# Designing a minibinder against a Sel1 repeat protein

The site on this Sel1 repeat family protein, from an Alphaproteobacteria bacterium, posed a problem of mixed chemistry. Aromatic and aliphatic side chains lay beside acidic residues, asparagines and exposed loop backbone. A binder covering such a surface has to shield the greasy parts from water while replacing the hydrogen bonds that the polar parts lose.

Target sequence: MIKQIFLILILTCSITFANDRLRGYQALEQKDYKTALYYLSYDANLGDDKAQYNLGIMYNKGLGVPVDKNEAFSWFFLSANQGNILANYALGHAYLKGSGINKNYKLALKSFKFSALRDHPTSRLILGNMYFQGQGVKVSYPKAYLWWRLAEDLNIEGARQNINMIKEKMSKDEYDEGYSLYSNCMKNTLYNCTKKIDDF

Starting binder, 86 residues long: GFAEKLRRLSPSTADSFIRAFVKKVLQERNNEEAQRALRRYERRARRARTDDEEYEAQEDLVDEVFDIMGLTDEDFDRFYDIFNPD

A model of the two together, with the target as the first chain:
């Protein structure tokens, strides 16, 4: 009897919380921004990382609120600090562009790498771009090639074009190095193979 | 103290930092008086016309939240180091 009552209370509580989270997300999807703001603000203030990310999106795009890049950044930061993949991507973009925060290529690289190691395709593509352009790192065609190959493995549009373009710019030695870096990542975890490769 | 650390940041970076800091504190222990202080800060920051006015608003918010919430310099410094790891 006591065990059954306790189990029922746990299930009822879990269903209630799941329903509240869904209301905020559904409202945002349906473009009911007043309702979305209410539920997402409630959940974000309780520390829900997905609600914090989505509330950040609302302020970043002006959905139901005036655009406020500093408010968006603060919510993205709290969400990212809990390991939210999309929020770490959003932080990377904010640091890269100086949106609601001073531009900082080193912090952009770190934020993008967090998401890139967790199968976020756009983050991998951008890391390759940053090595190609020397943003916060020294220009390295082998490392740009590596990250674009890893992006291509996730089927993101544009990765193959970048690979084909950089092959025409690379020396034979640079191409061999880039291919070797990629082959090593196929034999190891992404974390381990990139830990010594990335210099940020 | 915290005032010196805030002024090492640009006003915009300090604004984003302060908002994140107070939100984190309220997430751990909600407090309506501190919530109202944050909203007053947001209005005051919008009206600031100089960097000094922005920093003064930020410093006043931190002082106010410290008093309301019983925070210490260690609480501020720990979050500052996470937000500004360089």
């Amino acid at each position: 009897m006591i065990k059954q009552i306790f189990l029922i209370l746990i299930l009822t509580c879990s269903i209630t919380f799941a329903n509240d989270r869904l209301r905020g997300y559904q409202a945002l999807e349906q473009k009911d921004y007043k309702t979305a703001l209410y539920y997402l603000s409630y959940d974000a203030n309780l520390g829900d990382d997905k609600a914090q990310y989505n509330l950040g999106i609302m302020y970043n795009k002006g959905l139901g609120v005036p655009v406020d890049k500093n408010e968006a950044f603060s919510w993205f930061f709290l969400s990212a600090n809990q390991g939210n993949i999309l929020a770490n991507y959003a932080l990377g973009h904010a640091y890269l562009k100086g949106s609601g925060i001073n531009k900082n290529y080193k912090l952009a690289l770190k934020s993008f790498k967090f998401s890139a190691l967790r199968d976020h395709p756009t983050s991998r593509l951008i890391l390759g771009n940053m090595y190609f352009q020397g943003q916060g790192v020294k220009v390295s065609y082998p490392k740009a090639y590596l990250w674009w190959r890893l992006a291509e493995d996730l089927n993101i549009e544009g990765a193959r074009q970048n690979i084909n373009m950089i092959k025409e710019k690379m020396s034979k030695d640079e191409y061999d190095e880039g291919y070797s870096l990629y082959s090593n990542c196929m034999k190891n975890t992404l974390y381990n193979c990139t830990k010594k490769i990335d210099d940020f | 103290g915290f005032a010196e650390k805030l002024r090492r940041l640009s006003p915009s970076t300090a604004d984003s930092f302060i908002r994140a800091f107070v939100k984190k504190v309220l997430q751990e222990r909600n407090n309506e008086e501190a919530q109202r202080a944050l909203r007053r800060y947001e209005r005051r920051a919008r009206r600031a016309r100089t960097d000094d006015e922005e920093y003064e608003a930020q410093e006043d918010l931190v002082d106010e939240v410290f008093d309301i919430m019983g925070l210490t310099d260690e609480d501020f410094d720990r979050f500052y180091d996470i937000f500004n790891p360089d």

All structures and outcomes here were computed rather than measured, with each edit's effect inferred from a prediction of the complex.

In the starting model, binder helix 2 ran across the site, from target N70 and the G100 to N102 loop at one end to target L78, G47 and Q52 at the other. Binder helix 5 laid F79 and F83 on a hydrophobic patch formed by target F73, F77, L78 and I101. Each variant was made from the running best, initially this design, and compared with it.

1. I82L left predicted affinity about the same. In binder helix 5, I82 had only grazed target F77 and N81, whereas the leucine rested against N81. The two side chains are equal in size and similarly hydrophobic, so reshaping this marginal contact probably changed little. The edit was not kept.

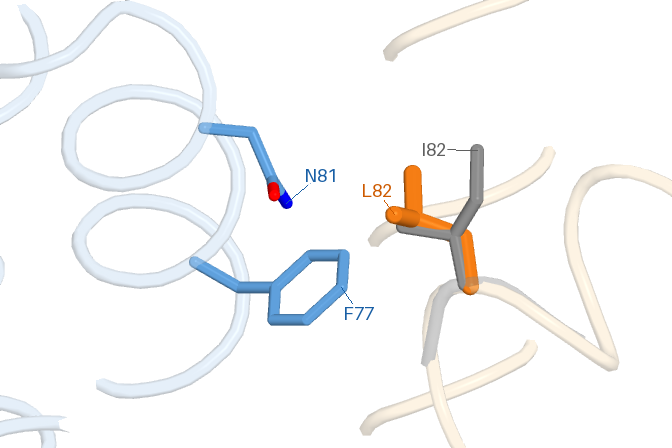
I82L near target F77 and N81, with the old side chain in gray, the new one in orange and target residues in blue. The close-ups each come from a single predicted structure, whose polar contacts are dashed; the discussion ignores those that don't recur across predictions.

2. T13V+S16N+D86E came out far behind in the prediction. Binder T13 had touched target I101 and hydrogen-bonded to N102, while binder S16 had lain against target F73 and bonded to N70 and the backbone of G100. Binder D86 had no stable partner. The variant could not be placed reliably, so its contacts were unknown. Valine lacks threonine's hydroxyl and asparagine is larger than serine, so either could have upset this polar network.

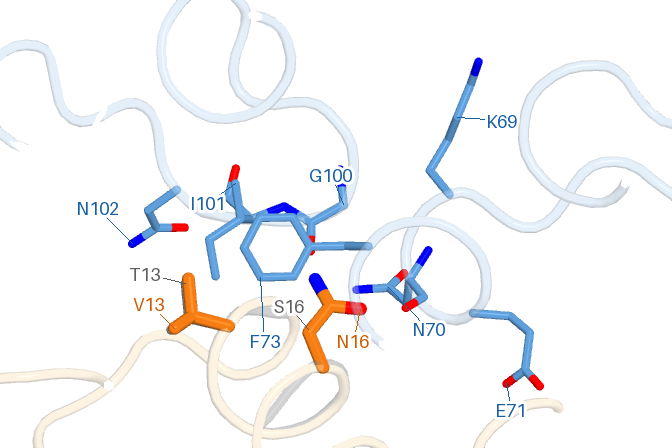
S16N and T13V, overlaid on the running best's pose, near target N70, F73, G100, I101 and N102.

3. With S16D+A20V+F79S, predicted affinity fell steeply. Besides altering the hydrogen-bonding serine, the edits enlarged binder A20, which had sat against target S74, and removed the binder F79 ring from target F77 and L78. No dependable pose emerged. A buried charge, crowding and lost hydrophobic contact were all plausible causes, and this variant could not separate them.

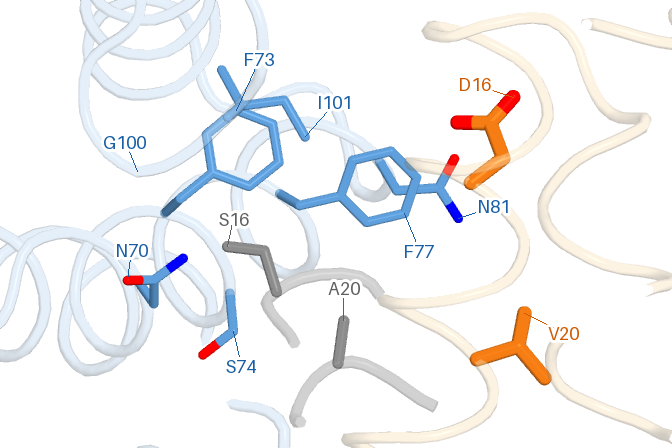
S16D and A20V, overlaid on the running best's pose, near target N70, F73, S74 and F77.

4. S16R was predicted to bind much worse. The binder's serine had reached both target N70 and the G100 backbone while tucked against F73, and with arginine there the model found no convincing arrangement. Because the edit stood alone, it showed that position 16 itself was sensitive. A long, charged side chain probably could not fit where a small hydroxyl had sat.

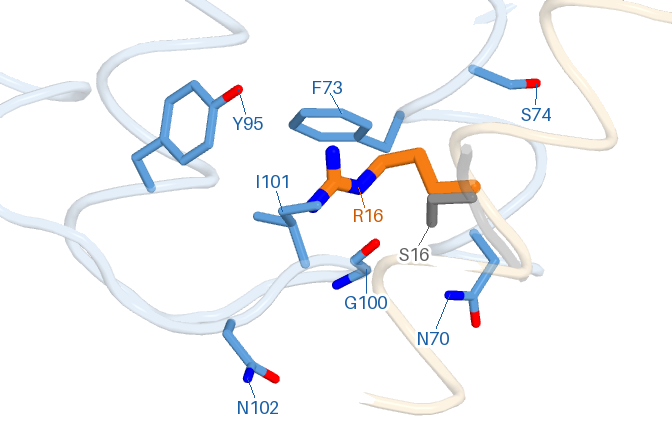
S16R, overlaid on the running best's pose, among target N70, F73, Y95 and G100 to N102.

5. A20Q+K23I+Q27K lowered predicted affinity sharply. Along binder helix 2, A20 had met target S74, K23 had paired with target E71 while lying across W75 and L78, and Q27 had touched target G47 and hydrogen-bonded to Q52. Lysine suits a mixed surface because it has a hydrocarbon stem and a charged tip, and isoleucine offers only the hydrocarbon. That loss may have mattered, but the pose was uncertain and no single edit could be blamed.

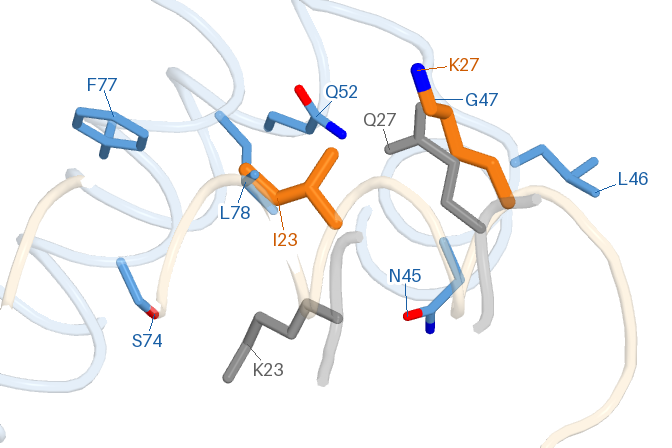
Q27K and K23I, overlaid on the running best's pose, near target G47, Q52, S74 and L78.

6. D15E+S16D+R19Q finished far behind the running best in the prediction. Binder D15 had leaned on target N70, and binder R19 had formed salt bridges with target D68 and E71. The new contacts could not be trusted. Together the edits removed a positive charge and added a negative one beside an acidic part of the target, which suggested repulsion as well as disruption of the serine's bonds.

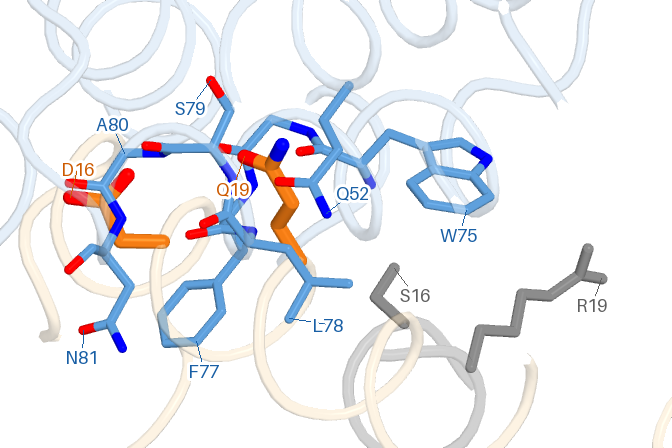
S16D and R19Q, overlaid on the running best's pose, with target Q52 and W75 to N81.

7. For R19K+A20L+K23R, the prediction was much worse binding. Both basic binder positions stayed positive, yet the complex was no longer well defined. Lysine and arginine differ in reach and hydrogen-bond geometry, so the salt bridges to target D68 and E71 may not have survived the exchange. Equally, leucine may have been too bulky for the alanine's place against target S74.

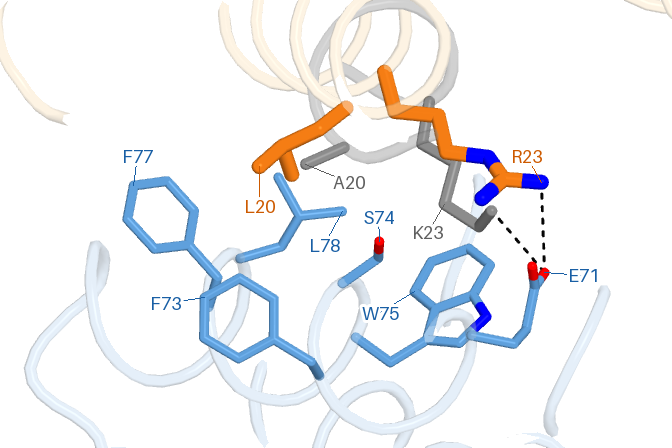
K23R and A20L with target E71, S74, W75 and L78.

8. A20E caused a large fall in predicted affinity. The binder's methyl group had rested on target S74, and the glutamate variant had no reliable placement. Alanine lets helices approach closely, whereas glutamate needs room and, here, would bring negative charge near target E71. Crowding would also fit the variants carrying valine, glutamine or leucine at this position, although those had other edits.

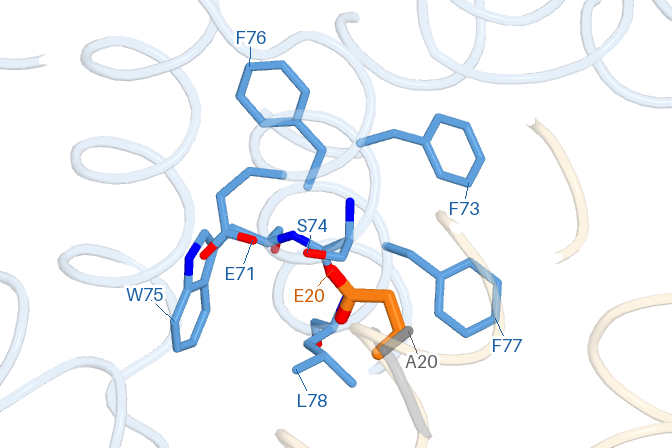
A20E, overlaid on the running best's pose, near target E71, S74, F77 and L78.

9. S10T+Q27Y+F83L was predicted to bind far worse. The edits touched separate parts of the interface: binder S10 had hydrogen-bonded to target N102, binder Q27 had bonded to target Q52, and binder F83 had nestled among target F73, F77 and I101. Added bulk at the polar contacts or poorer filling of the hydrophobic patch could have been responsible. Without a trustworthy pose, the cause stayed open.

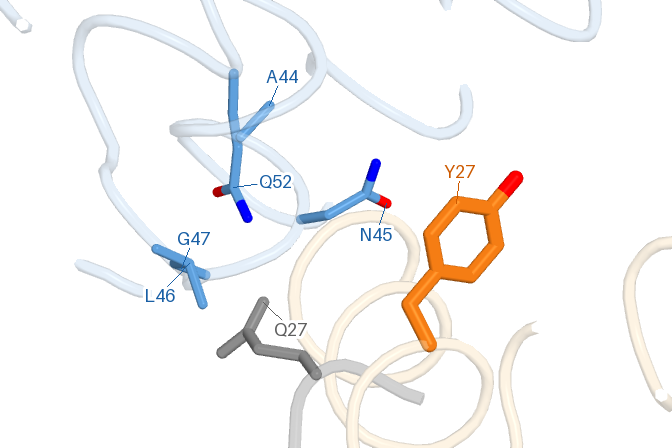
Q27Y, overlaid on the running best's pose, near target A44 to G47 and Q52.

10. S16V came out behind in the prediction. The binder's valine still touched target N70 and F73 and made a backbone hydrogen bond to S74, but the serine's bonds to N70 and G100 were gone. Nearby, binder S12 lost its bonds to target N70 and binder T13 lost its bond to the target N102 backbone, although binder D15 gained one to N70. The serine therefore seemed to help hold its neighbors in register. The starting design remained the running best.

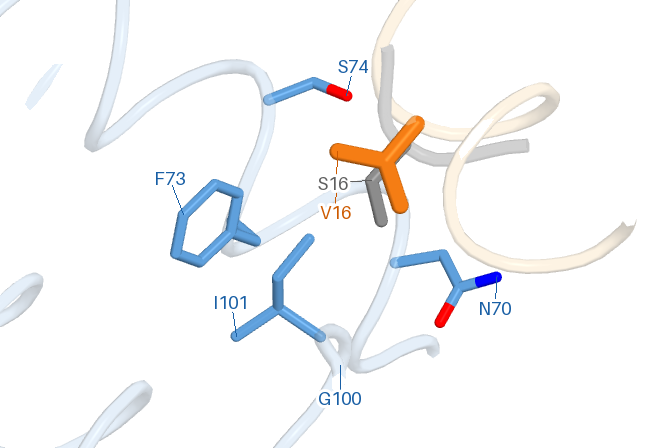
S16V among target N70, F73, S74, G100 and I101.

11. With E54K, predicted affinity rose. Position 54, in binder helix 4, made no lasting contact with the target as either glutamate or lysine, so contacts did not explain the gain. The charge reversal might have improved long-range attraction to the site's acidic residues, or affected the binder's own fold. This variant became the running best.

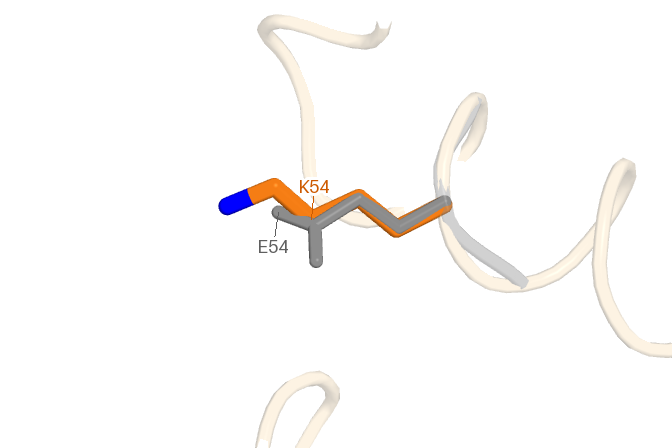
E54K, with no target residue close enough to be drawn.

12. A20L+K24H+I82A, made on the E54K design, fell far behind it in the prediction. Binder K24 had lain against target L78 and binder I82 had only brushed the target, but where their replacements sat could not be established. Leucine again put bulk at the alanine's close approach to target S74. That made it a reasonable suspect, though the other edits could have contributed.

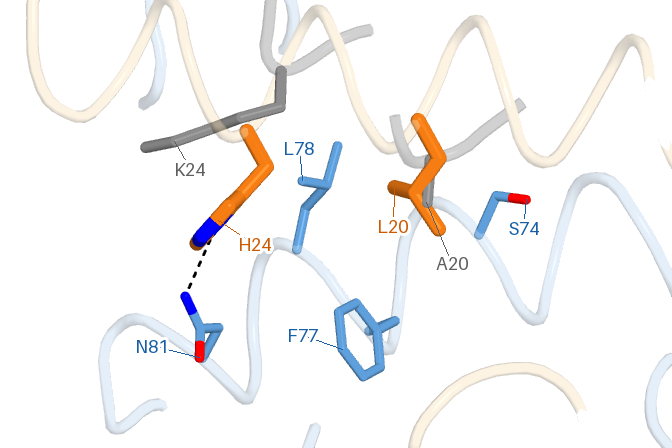
A20L and K24H with target S74, F77, L78 and N81.

13. I18V+K24Y+P85G was predicted to bind better. Binder position 18 had no persistent target contact before or after. Binder Y24 lay on target L78, as the lysine had, and its ring may have covered that leucine more fully. In the binder's tail, P85 had rested on target L107, whereas glycine only skimmed L107 and K110. None of these edits was tested alone, so the credit belonged to the set, which joined E54K in the running best.

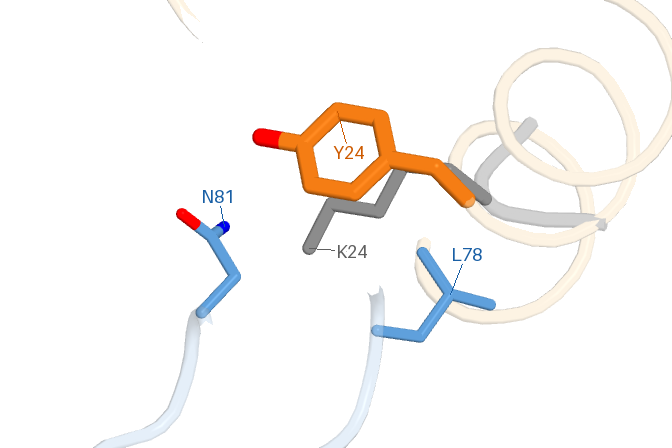
K24Y beside target L78 and N81.

14. F83Q sent predicted affinity sharply down. The binder's phenylalanine had fitted against target F73, F77 and I101, and the glutamine variant could not be positioned with confidence. A flexible polar amide is a poor substitute for a flat hydrophobic ring, so the edit probably removed an anchor for binder helix 5. F83 was retained.

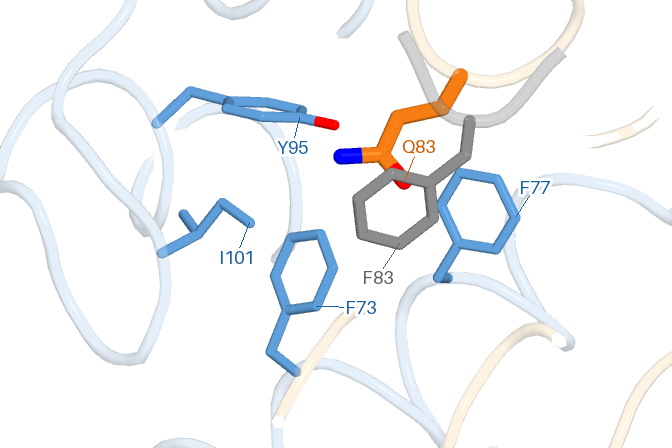
F83Q among target F73, F77, Y95 and I101.

15. S16H+K23Y+I82V came out far behind in the prediction. In the running best, binder K23 paired with target E71, hydrogen-bonded to S74 and lay across W75 and L78. Tyrosine could not supply that salt bridge, and histidine brought a ring to binder position 16, where other enlargements had fared poorly. Either seemed a likelier cause than trimming the peripheral I82, but there was no reliable pose to check.

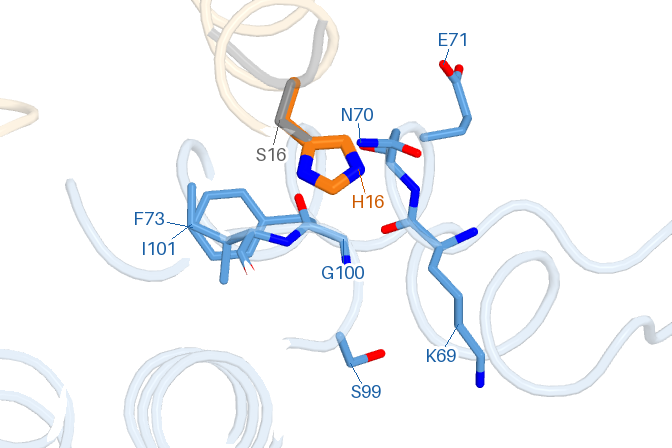
S16H, overlaid on the running best's pose, near target N70, F73, G100 and I101.

The overall best was variant 13, which carried I18V+K24Y+E54K+P85G relative to the start. It was predicted to bind far better than the starting design, and its interface was modelled with confidence.

Final sequence: GFAEKLRRLSPSTADSFVRAFVKYVLQERNNEEAQRALRRYERRARRARTDDEKYEAQEDLVDEVFDIMGLTDEDFDRFYDIFNGD

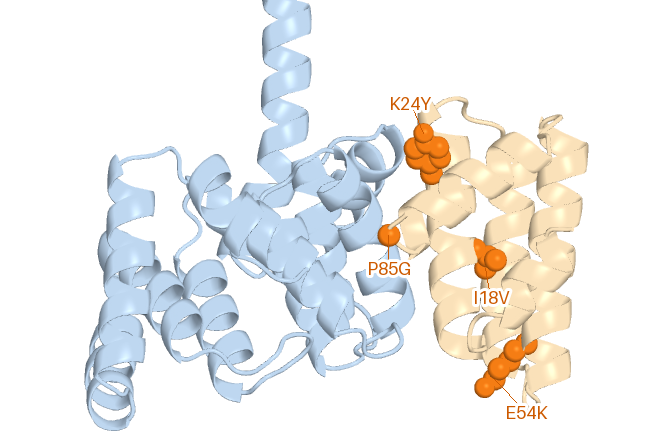
The whole final complex, with the target in pale blue, the binder in pale orange and the side chains that differ from the start as orange spheres.

The predictions favored a binder that kept helix 2 close to the target, with a small hydroxyl at position 16 for target N70 and G100 and a very small side chain at position 20 against target S74. They also favored phenylalanine at binder position 83, on target F73, F77 and I101. Single edits supported each of these preferences.

Other binder residues carried contacts but were changed only in combination, so their case was less certain. These were hydroxyls at 10 and 13 for target N102, R19 and K23 for the acidic patch of target D68 and E71, Q27 for target Q52, and F79 for target F77 and L78. Predicted gains came from changes outside this core, namely lysine at 54 and the set that included tyrosine at 24. The predictions argued against bulk or charge at binder positions 16 and 20, a polar replacement for F83 and, more tentatively, any loss of positive charge facing the acidic patch.